Tuning a nanobody against a Bacillaceae DUF1798 protein

The starting design was a 121-residue nanobody set against the helices and an adjoining loop of a DUF1798 domain-containing protein from Bacillaceae. All structures and outcomes here were computed rather than measured, so any effect on binding is a prediction.

Target sequence: MDRLKQTTEALRALTKEAETFYIDVVKKDPAYEVDFYGKVKPFADQVQPLAQEWASLVKPFLMQHYTKLVHVSQVEQTVENLDVVAIKSFYPSSGMRRQRETFKSVTFVLDAVLEEIKHANNKTI

Starting nanobody, numbered sequentially along the chain: QVQLVESGGGLVQAGGSLRLSCAASGYTDDIDSYGWFRQAPGKEREGVAAMLSDGFLTLYADSVKGRFTISRDKGKNTVYLQMDSLKPEDTATYYCAAKLDGDSDSDYRQWGQGTQVTVSS

Here is the predicted structure of the unmutated complex.
């Protein structure tokens, strides 16, 4: 339970970090150039294993709880979207509308998981 | 800042249909997502359906999937919950909720007053 919460919160924070950088730097600064080895690769190397660990923790959790908004297929879709966040957020060629939709979709699912965790914790008291 | 008002609740027989409405007013451009929640007497509040404000992604509880549909009228700042094939276990107070863009946490912070749905057998 604690590791599930920690990984969900970490991925949420990394998604917000990528979103802020995309909007404020990548799309705003005409002098910005992609730094694959200095920025993109280290970020992706942080996100991708964390997303896999999160998926391995959240799937059993969702199977054990009666009324939940999030399903296994949405977990798998969110892992794919986290790969998009980890890479495409650093590229000016990534379209603003679709990239913003991806940030929102990831955050939306992660927030729904955090709500389910709160509900489960309150029941154990 | 944002106000939510539910309507459309009532008494309906099992197998019937009902449409709930949630009218949003105030700084509605700040709304990132909408949710419908319900609470039956003696039970904890539970999520029923949620959607991003642009409608791109929707979520449903297992117990209502295929029977309930969340939707939004872009021009009226109104969110709907179409409830079909209603069962007595759907009896609850239904709440509309909103999450604002830019919030630092995951909580729904704006809530309506609730509307009662009663499904008789």
């Amino acid at each position: 339970m604690d590791r599930l919460k920690q990984t969900t919160e970490a991925l949420r924070a990394l998604t917000k970090e990528a979103e802020t950088f995309y909007i404020d730097v990548v799309k705003k600064d005409p002098a910005y150039e992609v730094d694959f080895y200095g920025k993109v690769k280290p970020f992706a190397d942080q996100v991708q294993p964390l997303a896999q660990e999160w998926a391995s923790l959240v799937k059993p959790f969702l199977m054990q709880h009666y009324t939940k908004l999030v399903h296994v297929s949405q977990v798998e879709q969110t892992v794919e979207n986290l790969d998009v966040v980890a890479i495409k957020s650093f590229y000016p060629s990534s379209g603003m509308r679709r990239q913003r939709e991806t940030f929102k979709s990831v955050t939306f699912v992660l927030d729904a998981v955090l709500e389910e965790i709160k509900h489960a914790n309150n029941k154990t008291i | 800042q944002v106000q939510l008002v539910e309507s459309g609740g009532g008494l309906v027989q099992a197998g019937g249909s009902l449409r709930l409405s949630c009218a949003a007013s105030g700084y509605t451009d700040d709304i990132d997502s909408y949710g419908w929640f319900r609470q039956a007497p003696g039970k904890e509040r539970e999520g029923v359906a949620a959607m991003l404000s642009d409608g791109f992604l929707t979520l449903y509880a297992d117990s209502v999937k295929g029977r309930f549909t969340i939707s939004r009228d872009k021009g009226k700042n109104t969110v709907y919950l179409q409830m079909d094939s209603l069962k007595p276990e759907d009896t609850a107070t239904y709440y509309c909720a909103a999450k604002l863009d830019g919030d630092s946490d995951s909580d729904y912070r704006q809530w309506g007053q609730g509307t009662q749905v009663t499904v008789s057998s």

The binder gathered Ser33 from CDR1 and Ala50, Leu52, Leu57 and Leu59 from CDR2 around target Phe108. Its framework residues Glu46, Tyr60 and Asp62 met the target loop from Thr67 to His71. In CDR3, Lys99 formed a salt bridge with target Asp111, and Asp107 with target Lys118. Like charges also sat close together: binder Asp54 near target Glu101, and binder Asp107 near target Glu115. Each trial modified the best design so far, called the template.

Trial 1 made M51T in CDR2, where the methionine only grazed target Phe108. The variant ranked higher and became the template. Threonine stayed just as marginal to the ring, so the contacts did not explain the gain.

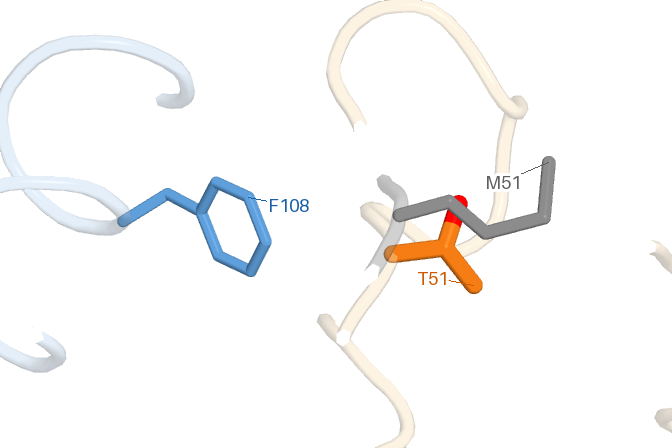
M51T beside target Phe108, with the old side chain in gray, the new one in orange and the target in blue. These views use one predicted model apiece and draw its polar contacts as dashes; the text goes by what most predictions agree on, which may be fewer bonds.

Trial 2 combined L59F+D105F. Binder Leu59 had rested against target Gln74 and Phe108, and binder Asp105 had a backbone hydrogen bond with target Arg12. The pair came out far behind in the prediction, with no reliable placement on the target. A rigid ring at 59 may have crowded the central patch, although the CDR3 change could equally have been responsible.

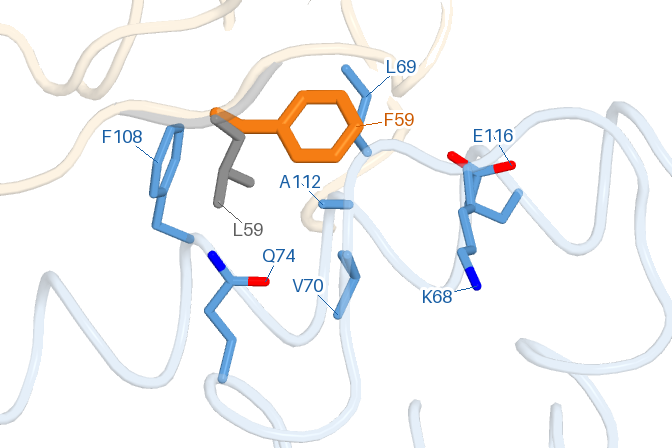
L59F laid onto the earlier design's pose, among target Leu69, Val70, Gln74, Phe108 and Ala112.

Trial 3 introduced D32N+D103Y. In the template, Asp32 of CDR1 brushed target Lys104, and Asp103 of CDR3 had a backbone hydrogen bond with target Arg12. This design ranked lower. The tyrosine kept that bond and leaned on target Lys16, and binder Glu44 reached target Lys123, but the asparagine had no lasting partner. Binder Ser104 and Asp105 lost their backbone bonds to target Arg12, and binder Phe37 left target Glu115. Removing acids near basic target residues may have cost more than the new packing returned.

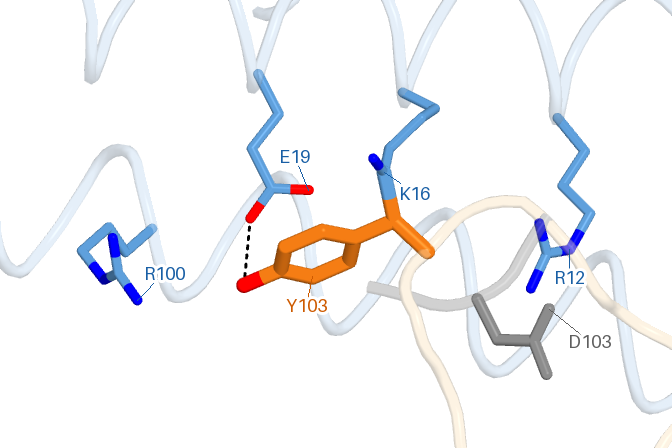
D103Y with target Arg12, Lys16, Glu19 and Arg100.

Trial 4 changed neighbors in CDR2 with F56S+L57Y. The phenylalanine had lain against target Glu101 and the leucine against target Phe108. The variant ranked far lower, and its position on the target was too uncertain for contacts to be read. Tyrosine might have been too bulky beside the target's ring, but this trial could not separate the changes.

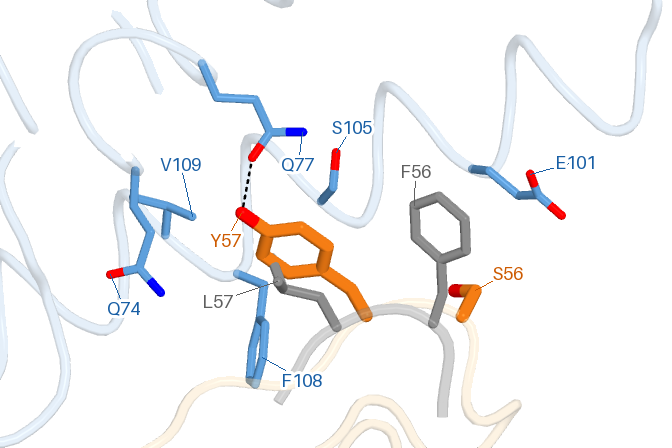
F56S+L57Y near target Glu101, Ser105, Phe108 and Val109.

Trial 5 made S106P+D107S in CDR3. Binder Ser106 had touched target Asp111 and Leu114, while Asp107 held its salt bridge to target Lys118. The pair came out ahead in the prediction and was carried forward. Proline kept the same partners and the new serine hydrogen-bonded to the lysine, though binder Phe37 lost target Glu115 and binder Asp105 lost its backbone bond to target Arg12. Serine plausibly relieved repulsion from target Glu115, and proline may have stiffened the loop.

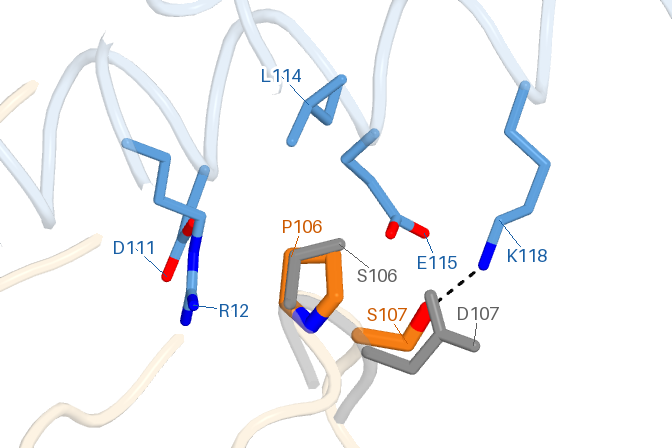
S106P+D107S with target Arg12, Asp111, Leu114, Glu115 and Lys118.

Trial 6 brought together D54S+L57M+D101E. Neither binder aspartate had a persistent contact, while binder Leu57 sat against target Ser105 and Phe108. The design ranked higher, and all three changes entered the template. Binder Ser54 now hydrogen-bonded to target Glu101, Met57 lay across target Phe108 and Val109, and the binder's own Glu101 formed a salt bridge with target Arg100. Any of these could have helped: a hydroxyl replacing an acid near another acid, a flexible chain fitting a hydrophobic surface, or a longer acid reaching an arginine.

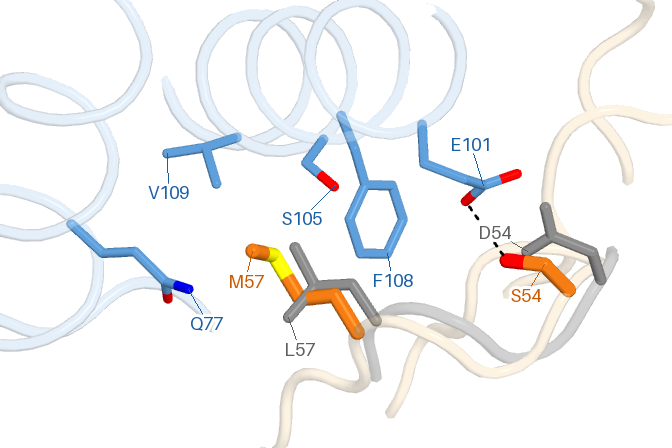
D54S+L57M near target Glu101, Ser105, Phe108 and Val109.

Trial 7 tested S104T, at a CDR3 serine with a backbone hydrogen bond to target Arg12. The ranking hardly moved, and the template stayed. Threonine only skimmed the arginine, while binder Phe56 settled against target Ser105, perhaps an even exchange.

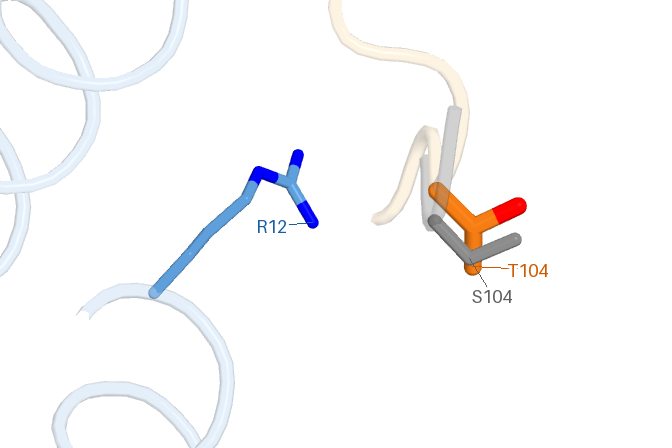
S104T beside target Arg12.

Trial 8 combined L59I+D103F+S104T. Binder Leu59 had contacted target Leu69, Gln74 and Phe108. In CDR3, Asp103 lightly touched target Arg12 and Ser104 had its backbone bond there. This set came out far behind in the prediction and gave no dependable model of the complex. Since S104T alone had been neutral, suspicion fell on the branching of isoleucine close to the backbone at 59, or on another aromatic replacing the acid at 103.

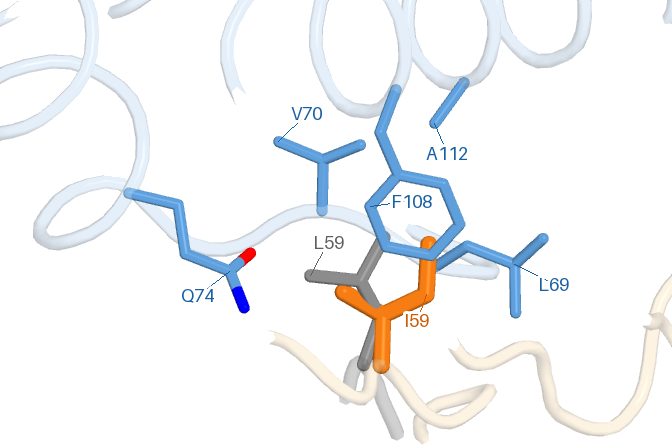
L59I among target Leu69, Val70, Gln74, Phe108 and Ala112.

Trial 9 paired A50L+S104T. Binder Ala50 had sat against target Phe108, with binder Ser104 bonded as before to target Arg12. The variant ranked about level with the template and was not kept. Leucine added target Leu69 to its contacts, and threonine retained the backbone bond. In the framework, Asp62 gained a backbone bond with target Lys68, but its packing and Tyr60's hydrogen bond at target His71 disappeared. The gains and losses along that loop apparently canceled.

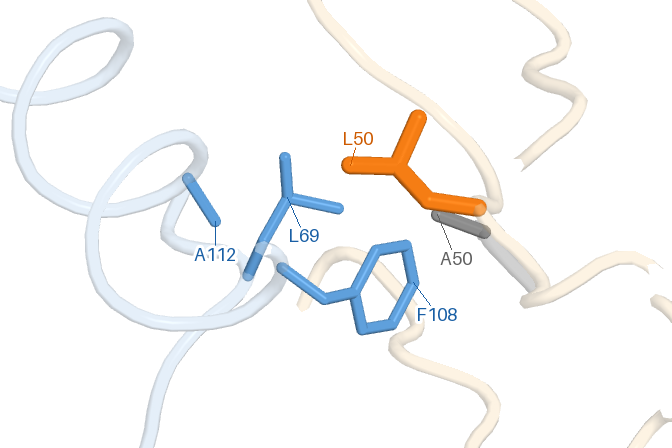
A50L with target Leu69, Phe108 and Ala112.

Trial 10 made L59M, replacing the binder leucine that met target Leu69, Gln74 and Phe108. The prediction showed little difference, so leucine remained. Methionine spread over target Leu69, Val70, Phe108, Val109 and Ala112, and binder Thr58 gained a backbone bond to target Gln74, while binder Asp62 stopped packing against target His71. The site seemed to accommodate a flexible hydrophobic chain without rewarding its extra reach.

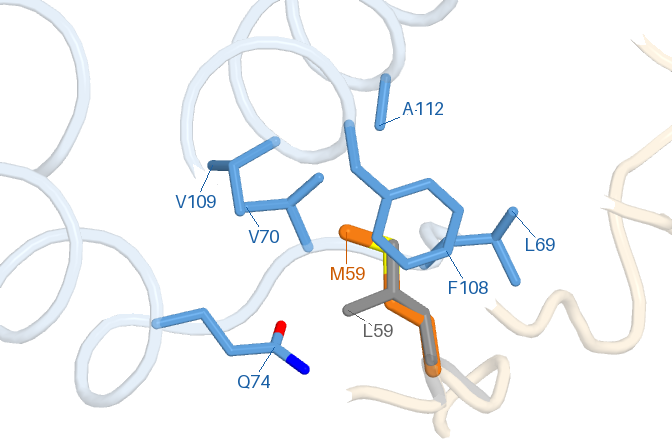
L59M among target Leu69, Val70, Gln74, Phe108, Val109 and Ala112.

Trial 11 introduced L52Q+D105G. Binder Leu52 had covered target Lys104, Ser105 and Phe108, whereas binder Asp105 just reached target Arg12. The design ranked far lower. Glutamine stayed against target Phe108 and hydrogen-bonded to target Ser105, which binder Phe56 also met, but it left the lysine. The backbone bond to target Arg12 passed from binder Ser104 to Gly105, and binder Ser107 traded target Lys118 for a backbone bond to target Glu115. An amide in the hydrophobic patch or a glycine loosening CDR3 could each account for the drop.

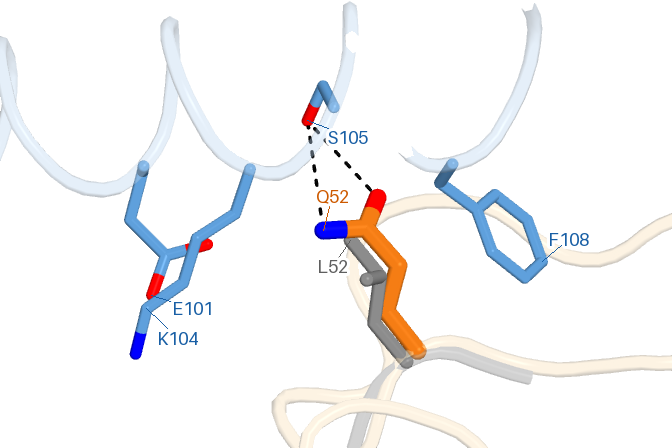
L52Q with target Glu101, Lys104, Ser105 and Phe108.

Trial 12 placed S104D at the binder serine whose backbone bond engaged target Arg12. It came out neither clearly ahead nor behind and was set aside. The bond survived, although binder Ser107 lost its hydrogen bond to target Lys118. As with threonine, the side chain seemed to matter little at a backbone contact.

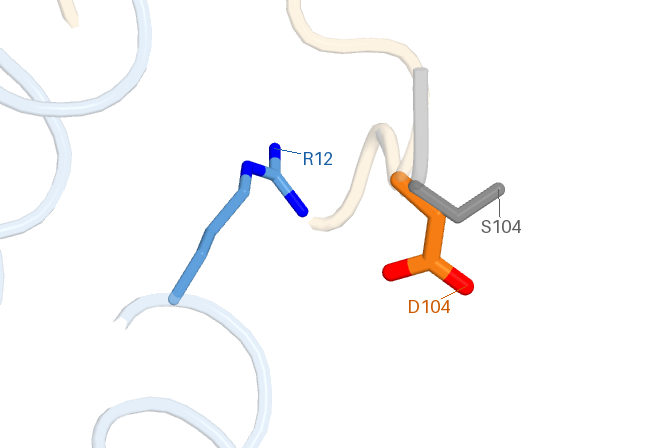
S104D beside target Arg12.

Trial 13 made F56S+G102S. Binder Phe56 had only glancing contact with target Glu101 and Ser105, and binder Gly102 had no regular partner. The pair ranked higher and became the template. Ser56 hydrogen-bonded to target Glu101, while Ser102 remained unengaged. Binder Glu46 gained packing against target Thr67, as did Pro106 against target Arg12, and binder Tyr60 lost its bond to target His71. A small hydroxyl probably suited the glutamate better than a ring, though G102S may have contributed. In hindsight, L57Y was the likelier problem in trial 4.

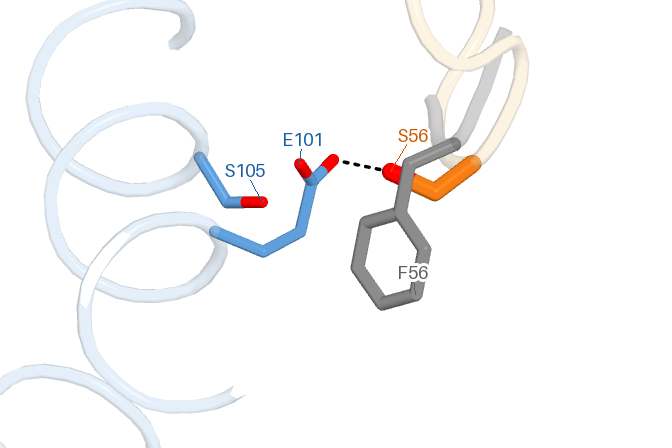
F56S near target Glu101 and Ser105.

Trial 14 combined K99E+D105S in CDR3, where Lys99 formed the salt bridge with target Asp111 and Asp105 grazed target Arg12. The prediction put it far behind. Neither new residue held a contact, and the bridge from binder Glu101 to target Arg100 also vanished. Reversing the charge opposite an aspartate was the likeliest cause, although it was not tested alone.

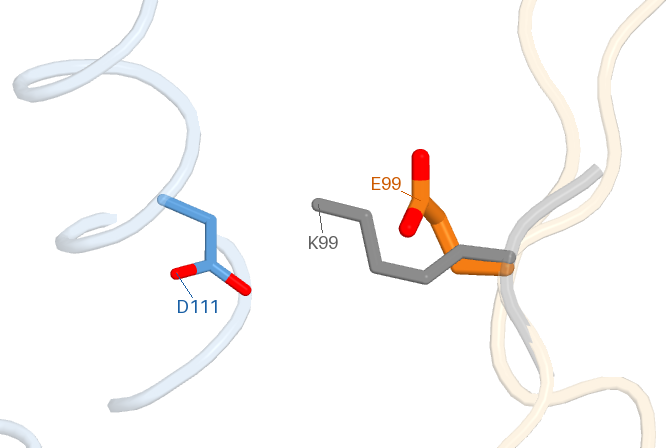
K99E with target Asp111.

Trial 15 tested A50I+Y108F. Binder Ala50 had rested on target Phe108, which binder Tyr108 touched only faintly. The ranking was essentially unchanged, and the template stood. Isoleucine reached target Leu69 as well as the ring, while the new phenylalanine made no stable contact. Binder Glu101 gained a salt bridge to target Lys104, but binder Asp32, Glu46 and Leu52 lost packing against target Lys104, Thr67 and Ser105, respectively. Extra bulk at 50 again appeared merely tolerated.

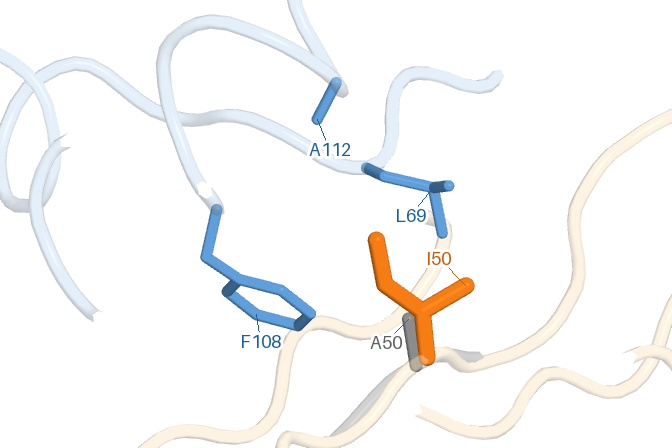
A50I with target Leu69, Phe108 and Ala112.

Trial 16 made A50P at the same binder alanine against target Phe108. It ranked far lower. Proline touched target Leu69 and Phe108, just as leucine and isoleucine had. However, binder Asp32 lost its packing and salt bridge with target Lys104, and binder Asp62 exchanged its salt bridge with target Lys68 for a backbone bond. Because larger side chains had been accepted, proline's constrained backbone and missing amide hydrogen probably disturbed the strand leading into CDR2.

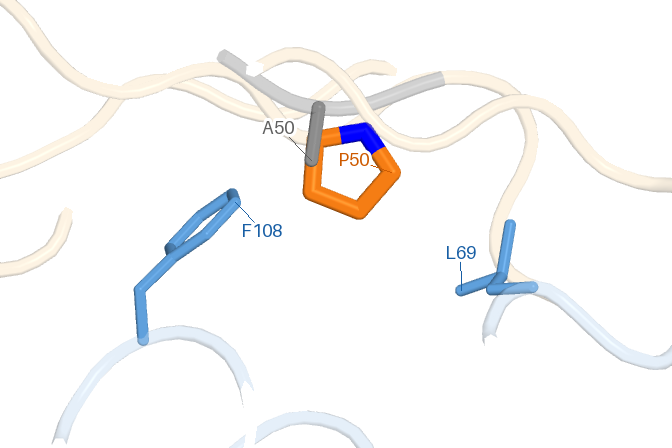
A50P beside target Leu69 and Phe108.

The best design was the template from trial 13, carrying M51T+D54S+F56S+L57M+D101E+G102S+S106P+D107S. It ranked far higher than the start, and its interface was predicted with confidence.

Final sequence: QVQLVESGGGLVQAGGSLRLSCAASGYTDDIDSYGWFRQAPGKEREGVAATLSSGSMTLYADSVKGRFTISRDKGKNTVYLQMDSLKPEDTATYYCAAKLESDSDPSYRQWGQGTQVTVSS

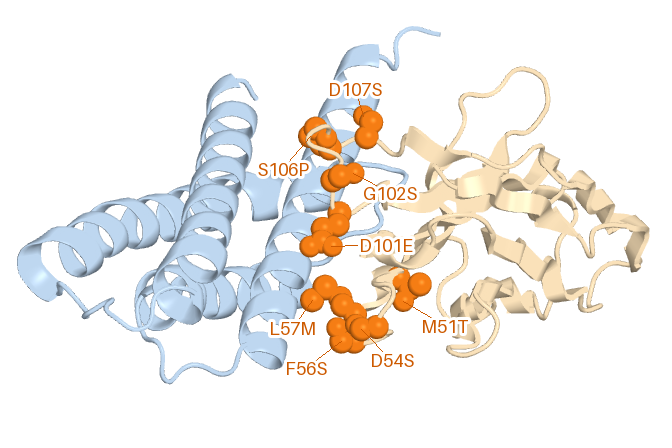
The whole final complex, with the target in pale blue, the binder in pale orange and the side chains that differ from the start as orange spheres.

Taken together, the predictions favored an aliphatic cluster around target Phe108, made of binder Ala50, Leu52, Met57 and Leu59, with Ser33 alongside. Leucine or isoleucine at 50 and methionine at 59 were accepted without advantage. Around that center they favored complementary charges, with binder Asp32 opposite target Lys104, Asp62 opposite target Lys68, Lys99 opposite target Asp111 and Glu101 opposite target Arg100. The target's glutamates were best met by small neutral donors, binder Ser54 and Ser56 at target Glu101 and binder Ser107 at target Glu115. At the edges, binder Pro106 packed against target Arg12, Asp111 and Leu114, binder position 104 supplied a backbone bond to that arginine, and framework Glu46 and Asp62 held the target loop.

The clearest thing to avoid was proline at binder position 50. The predictions also argued against an acid at 99, glutamine at 52, aromatics at 57, 59 or 103, isoleucine at 59 and replacement of the binder's Asp105, though each of those was seen only alongside other changes.